Biochemist: The target is an MBL fold metallo-hydrolase from Bacillales.

Target sequence: IAPSLPFIKRTLADAEELDVAGGLVVIHTPGHTEGHISLYHPMSKTLITGDAMLIRESTLQGPNPIQTPNLDQAYQSLARFAAFDIKRVICYHGGTYESGTLNEEIAQIVEMGPAK

Starting nanobody: QVQLVESGGGSVQAGGSLRLSCAASGSDISNLIMGWYRQAPGKQRELVAAIYVRGYTVYADFVKGRFTISRDNAKNTVYLQMNSLKPEDTAVYYCKAEDVLNIYSPYIDTYWGQGTQVTVSS

The two are predicted to dock like this:
Amino acid sequence: IAPSLPFIKRTLADAEELDVAGGLVVIHTPGHTEGHISLYHPMSKTLITGDAMLIRESTLQGPNPIQTPNLDQAYQSLARFAAFDIKRVICYHGGTYESGTLNEEIAQIVEMGPAK
Amino acid sequence: QVQLVESGGGSVQAGGSLRLSCAASGSDISNLIMGWYRQAPGKQRELVAAIYVRGYTVYADFVKGRFTISRDNAKNTVYLQMNSLKPEDTAVYYCKAEDVLNIYSPYIDTYWGQGTQVTVSS
């Protein structure tokens, strides 16, 4: 697995720019790629997961096992979302998901891990 | 560095109860994901219950309401109340802590206790 250099450089630059702007928090969530990131917007309590999670049939799910080379790492990465109060999730695949129990739903996905 | 010490294990007849304790030092448990895992002979270590930094909990399906995870932040201690115990609950029970606050590292620091034996006889 080889992460693209533009993605790695963008991850580092985005963390610095977002910290200065104060609007978005960069979260390292490797698994899909080594340099994969997710973003959290504190004022709207919105988590932008990227490929770390997906929405299918109106259900929030963990990373796609077919498109996620290091699936165990990807599930471990999701535990970082516990640090944030999350009311909305935006996924690269499947769109937007809102729930009053999002943090609990994500914790269950993390702890149950990949489907067997 | 976080250190975890389990206690409260022992032997009990089926249908009985035990309360496990996990005393933490080196960090406040209010900042950690805390959990109980178990390992029976010949089996892989498996989740029993976890309590997250904001207080919500996750339980394995086999618990079926029989166990309750809780924490006392003032004592820096996590508990597992185990009721209606069955022989299949026999295992070494381990406390786990995960530090999720270092968001700049790709690695999550994970800590385990030494384990406490629970034996449930028919």

All structures and outcomes here are computed predictions, untested by experiment.

Numbering the nanobody sequentially, does mutating arginine 54 and isoleucine 103 to serine improve its affinity?

Structural biologist: No, predicted affinity is far poorer, so the starting design remains the current lead. Binder Arg54 hydrogen-bonds to the backbone of target Ala83 and Phe84, and both original residues touch Phe84. Serines probably cannot reach, and no reliable pose emerges.

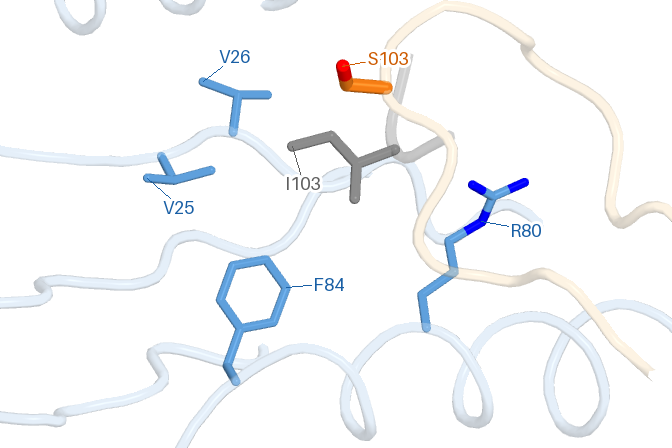
Isoleucine 103 to serine, overlaid on the earlier pose, with the old side chain gray, the new orange, and target residues including Arg80 and Phe84 blue. Here and below, any dashes link polar atoms that lie close in one sampled model; only those that persist from model to model count as bonds in the text.

Biochemist: Suppose we mutate valine 58 to tyrosine and serine 105 to arginine. Is it a poorer binder?

Structural biologist: Yes, a far poorer one, by prediction. Binder Val58 fits against target Ala107, Gln108 and Glu111, while binder Ser105's backbone bonds to target Arg80. The variant has no dependable placement, perhaps through crowding or charge repulsion.

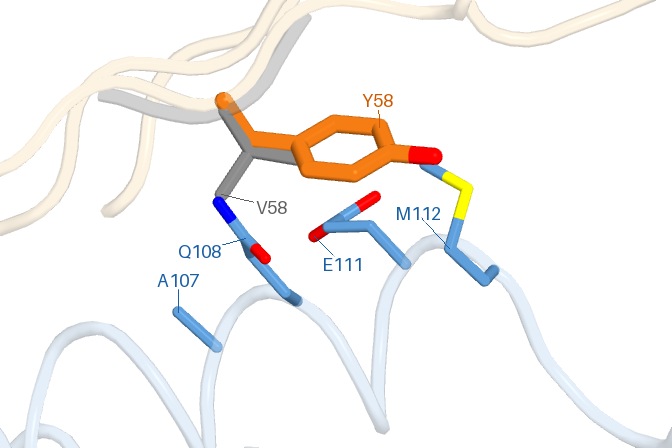
Valine 58 to tyrosine, overlaid near target Ala107, Gln108 and Glu111.

Biochemist: Would isoleucine 33 to valine with alanine 50 to proline outcompete the current lead?

Structural biologist: No, it is predicted to lose badly. The originals, in CDR1 and CDR2, touch target Ala82 and Glu111 respectively. The pose becomes uncertain; proline may distort the backbone, though neither mutation is isolated.

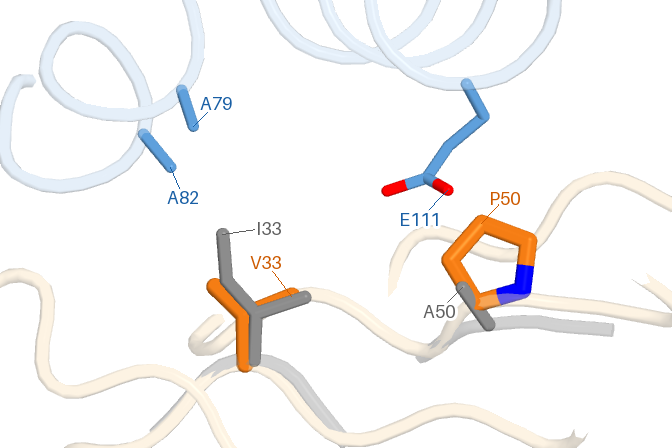
Isoleucine 33 to valine and alanine 50 to proline, overlaid near target Ala82 and Glu111.

Biochemist: Do valine 58 to alanine and proline 106 to phenylalanine improve recognition?

Structural biologist: No, modelled recognition worsens sharply, leaving no convincing pose. Alanine may sacrifice valine's packing against the target helix, while phenylalanine may disturb the CDR3 backbone where Pro106 bonds to target Arg80.

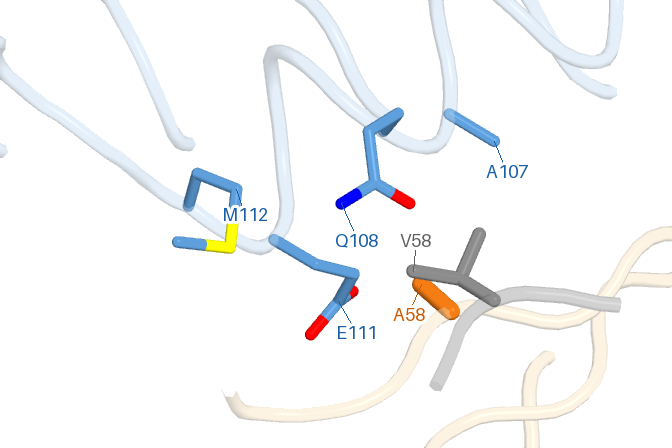
Valine 58 to alanine beside target Ala107, Gln108 and Glu111.

Biochemist: With proline 106 to aspartate and isoleucine 108 to glutamine, does it hold on as well?

Structural biologist: No, its predicted hold is much weaker. Both originals contact target Arg80. Aspartate could in principle pair with arginine, but no trustworthy pose forms, suggesting that loop shape or nonpolar packing matters more.

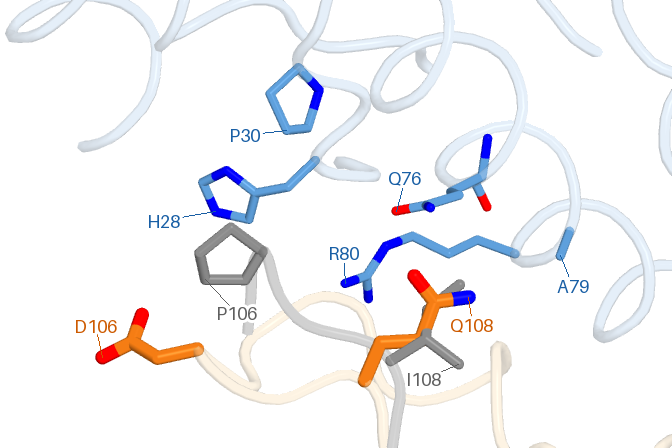
Proline 106 to aspartate and isoleucine 108 to glutamine, overlaid near target His28 and Arg80.

Biochemist: What is your estimate for arginine 54 to tyrosine: stronger, weaker or unchanged binding?

Structural biologist: Weaker, by this prediction. Tyrosine still touches target Phe84 but loses arginine's hydrogen bonds and its contact with target Asp85. A positive hydrogen-bond donor seems better suited to this acidic loop.

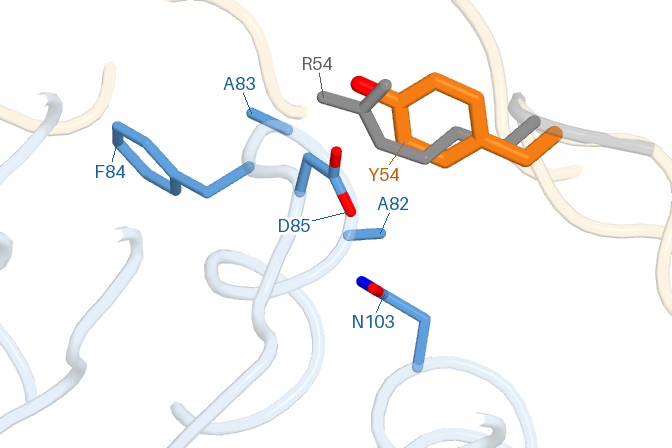
Arginine 54 to tyrosine beside target Ala83, Phe84 and Asp85.

Biochemist: Does serine 105 to proline give better affinity?

Structural biologist: No, computed affinity is far poorer. Binder Ser105 engages target Arg80 through its backbone, and the variant cannot be placed reliably. Proline's ring probably restricts the loop shape that this bond needs.

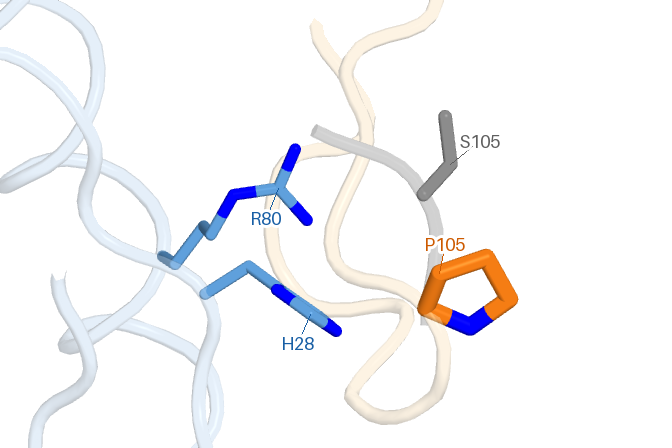
Serine 105 to proline, overlaid near target His28 and Arg80.

Biochemist: Suppose we mutate tyrosine 52 to threonine and proline 106 to arginine. Does binding suffer?

Structural biologist: Yes, severely in the prediction, with no settled pose. Binder Tyr52 lies against target Ala82 and Ala107 and hydrogen-bonds to target Glu111. Threonine probably cannot span these, and the new arginine might repel target Arg80.

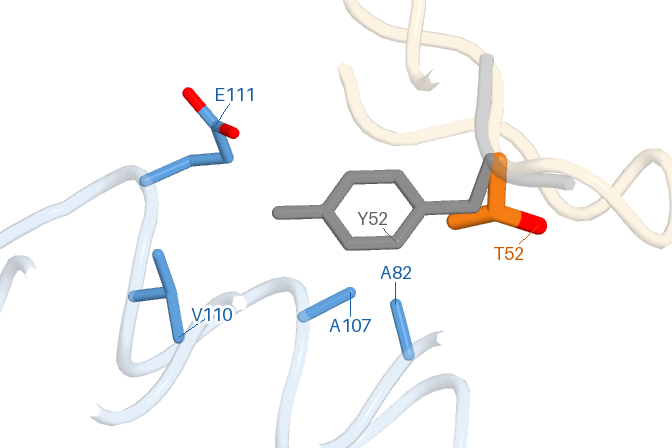
Tyrosine 52 to threonine, overlaid near target Ala82, Ala107 and Glu111.

Biochemist: Would mutating asparagine 102 and isoleucine 108 to leucine beat the current lead?

Structural biologist: No, it is expected to lose heavily. Binder Asn102's backbone bonds to target Arg80, against which binder Ile108 rests. Either mutation might unsettle that arrangement, but the new pose is too uncertain to tell.

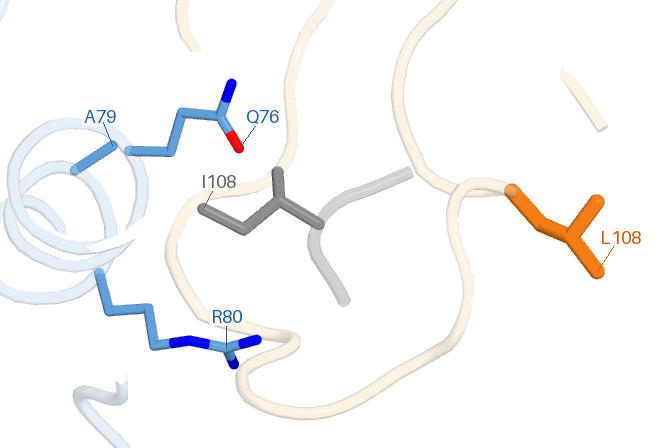
Isoleucine 108 to leucine, overlaid near target Gln76 and Arg80.

Biochemist: Does mutating tyrosine 59 and valine 100 to tryptophan improve recognition?

Structural biologist: No, predicted recognition is much worse. Binder Tyr59 only grazes target Met112, whereas binder Val100 sits against target Ala79 and Arg80. Tryptophan may be too bulky there, and no credible pose remains.

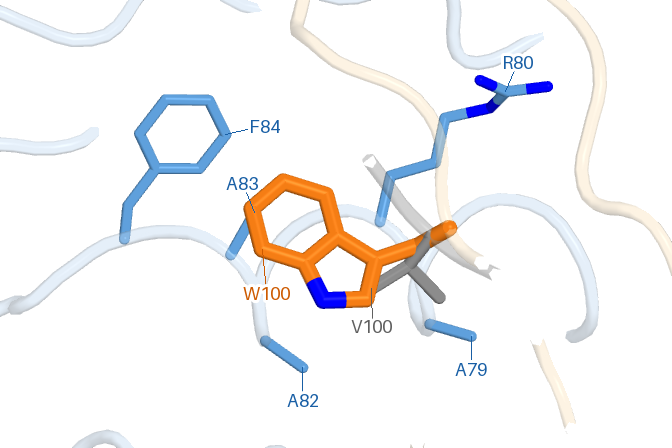
Valine 100 to tryptophan, overlaid near target Ala79 and Arg80.

Biochemist: With tyrosine 56 to tryptophan and asparagine 102 to glycine, does it keep its grip?

Structural biologist: No, the modelled grip is far weaker and the placement doubtful. Binder Tyr56 covers target Asn103, Glu104 and Ala107. A larger ring may not fit, or glycine may loosen the loop around target Arg80.

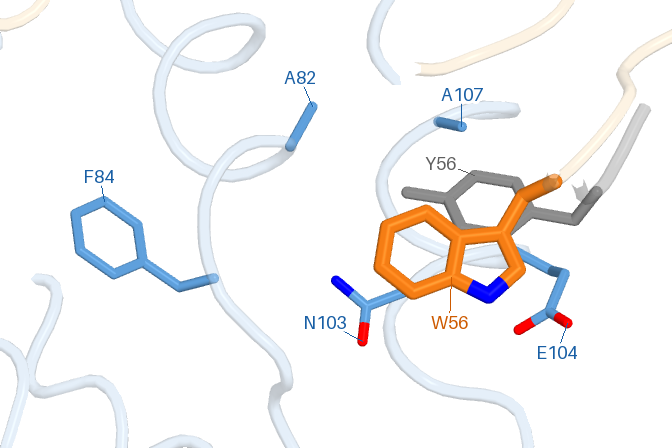
Tyrosine 56 to tryptophan beside target Asn103, Glu104 and Ala107.

Biochemist: Would you expect isoleucine 108 to valine to strengthen, weaken or preserve binding?

Structural biologist: Preserve it, by this prediction, so the current lead stays. Valine keeps the contact with target Arg80 and also touches target Gln76. A smaller branched, nonpolar side chain apparently suffices.

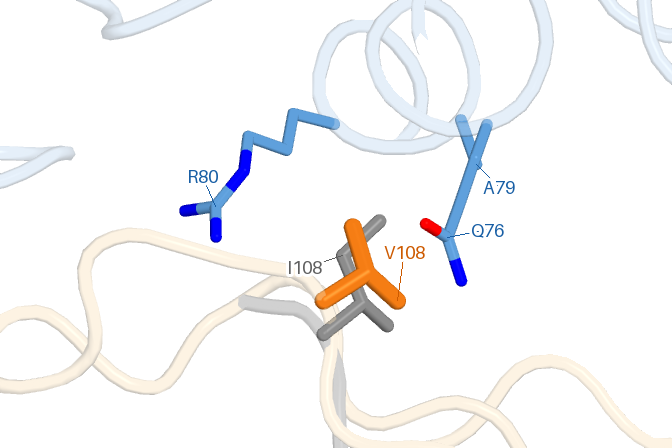
Isoleucine 108 to valine beside target Gln76 and Arg80.

Biochemist: Does threonine 57 to aspartate raise affinity?

Structural biologist: No, predicted affinity is about equal, and the mutation is not kept. Threonine merely brushes target Glu104, and aspartate makes no consistent contact, suggesting a peripheral position. Binder Val53 gains contact with target Ala82 without evident benefit.

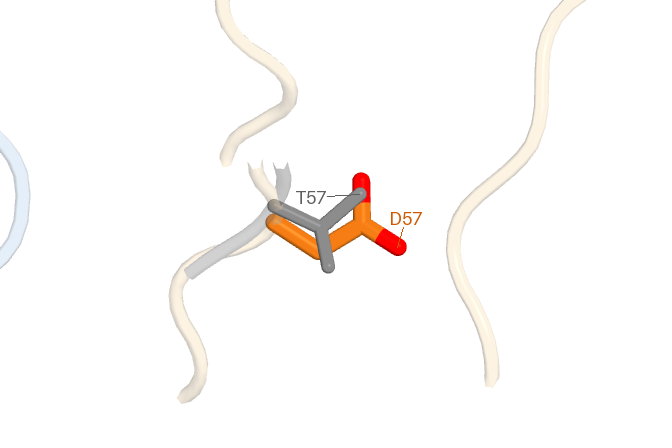
Threonine 57 to aspartate, with no target residue close enough to show.

Biochemist: Suppose we mutate isoleucine 103 to phenylalanine. Is it a poorer binder?

Structural biologist: No, it is predicted to be better, and becomes the current lead. Isoleucine rests against only target Phe84; phenylalanine also reaches target Val25, Ile27 and Arg80, and forms a backbone-to-backbone hydrogen bond with target His28. The ring probably fills this largely hydrophobic patch better.

Elsewhere, binder Ile33 shifts from target Ala82 to Ala79, and binder Val53 and Val100 gain target Ala82 and Ala83 respectively. Binder Pro106 loses its bond to target Arg80, while binder Glu98 no longer sits near the like-charged target Glu111.

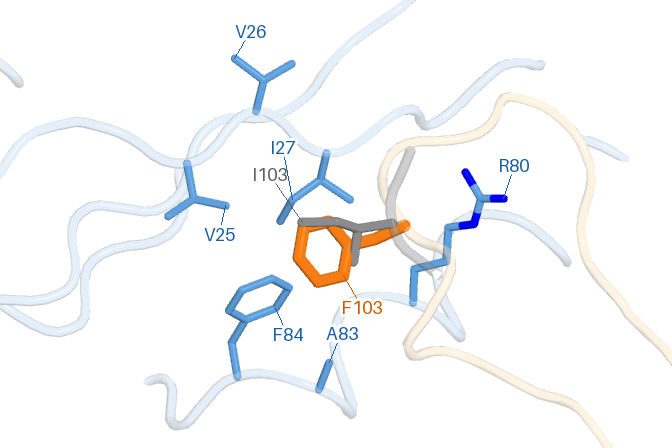
Isoleucine 103 to phenylalanine beside target Val25, Ile27, Arg80 and Phe84.

Biochemist: Would adding tyrosine 59 to histidine and proline 106 to phenylalanine outcompete this lead?

Structural biologist: No, it is predicted to fall far behind, with no secure pose. Binder Tyr59 skims target Met112, and binder Pro106 now only brushes target His28, Pro30 and Arg80. Such light contacts do not explain the loss.

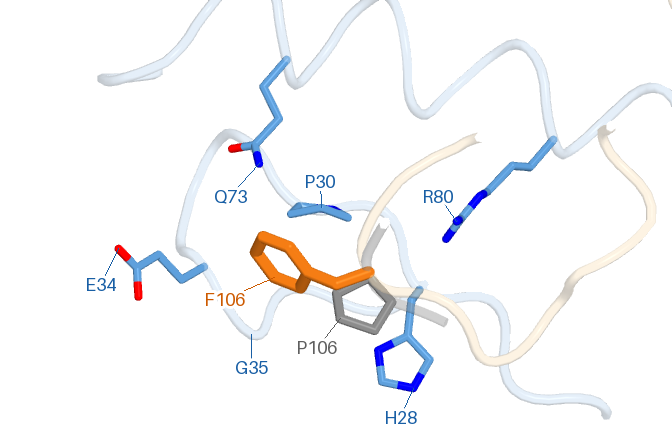
Proline 106 to phenylalanine, overlaid near target His28, Pro30 and Arg80.

Biochemist: Do tyrosine 52 to leucine and arginine 54 to phenylalanine improve recognition?

Structural biologist: No, computed recognition worsens greatly. The nanobody adopts a different pose, with leucine on target Ala21 and phenylalanine on target Ile90. Neither side chain can hydrogen-bond, so the original bonds to target Glu111 and the backbone around Phe84 probably help anchor CDR2.

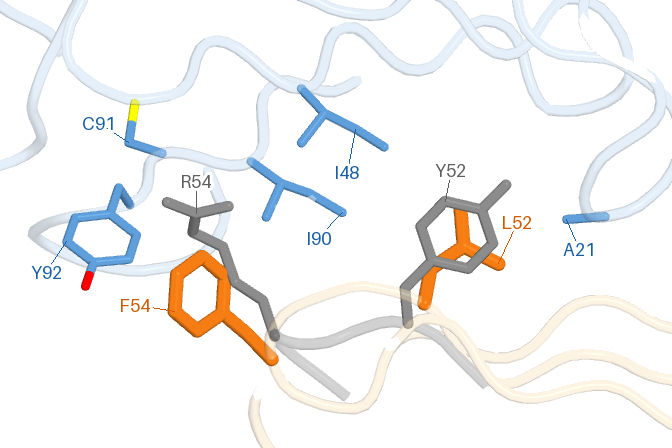
Tyrosine 52 to leucine and arginine 54 to phenylalanine near target Ala21 and Ile90, with the old binder overlaid on the new pose.

Biochemist: With valine 58 and tyrosine 104 both mutated to arginine, does it hold on as well?

Structural biologist: No, its expected hold is far weaker, and its position unresolved. Binder Val58 nestles against a target helix, and binder Tyr104's backbone bonds to target His28. Long, charged side chains could disrupt either contact.

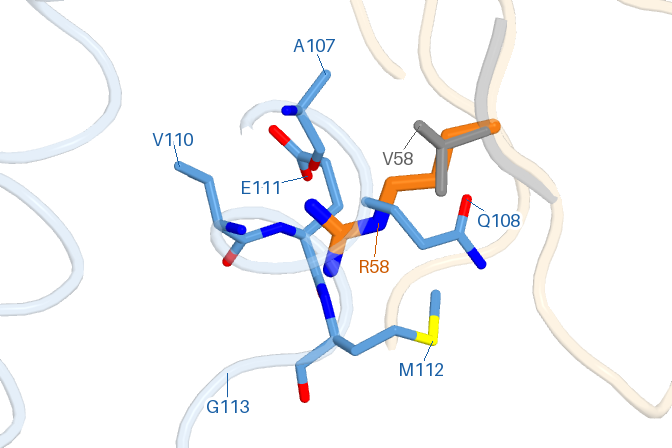
Valine 58 to arginine, overlaid near target Ala107, Gln108 and Glu111.

Biochemist: What is your estimate for glutamate 98 to methionine with tyrosine 107 to serine?

Structural biologist: They strengthen predicted binding, and both are kept. Glutamate hardly reaches target Gln76 and Ala79, whereas methionine settles against Ala79, plausibly a better match for its methyl group. Serine retains tyrosine's backbone bond to target Arg80. This trial cannot separate their contributions.

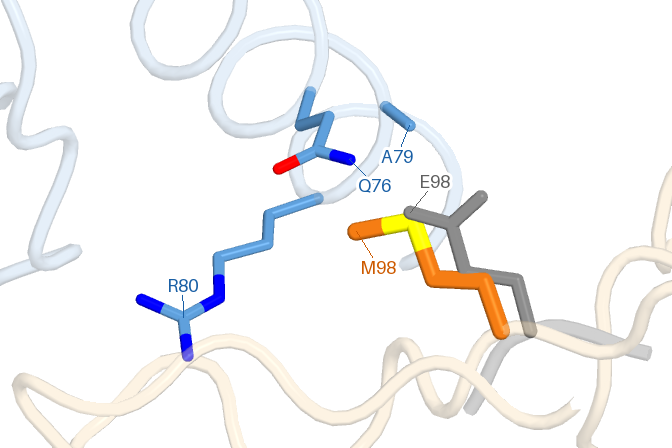
Glutamate 98 to methionine beside target Gln76, Ala79 and Arg80.

Biochemist: Which design is best overall?

Structural biologist: The nanobody carrying Phe103, Met98 and Ser107. It has a confidently modelled interface and is predicted to bind far better than the start.

Its sequence: QVQLVESGGGSVQAGGSLRLSCAASGSDISNLIMGWYRQAPGKQRELVAAIYVRGYTVYADFVKGRFTISRDNAKNTVYLQMNSLKPEDTAVYYCKAMDVLNFYSPSIDTYWGQGTQVTVSS

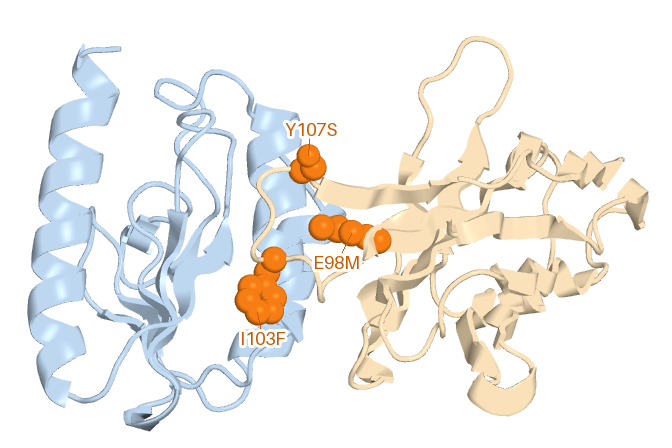
The final complex, with the target pale blue, the binder pale orange and the mutated side chains as orange spheres.

Biochemist: What does this target want from a binder?

Structural biologist: In CDR3, the predictions favor phenylalanine at 103 against target Val25, Ile27 and Phe84, with the backbone of binder residues 102, 105 and 107 bonding to target Arg80. Isoleucine or valine suits binder position 108, and Met98 and Ser107 are favored as a pair.

They also favor keeping binder Arg54 beside target Asp85, and binder Tyr52, Tyr56 and Val58 along the helix bearing target Glu111, which accepts hydrogen bonds from binder Tyr52 and framework Tyr37.

They disfavor proline at binder position 105 and tyrosine at 54. Replacing binder Tyr52, Val58 or Pro106, or putting tryptophan at 56 or 100, also looks risky, although that evidence comes only from paired mutations.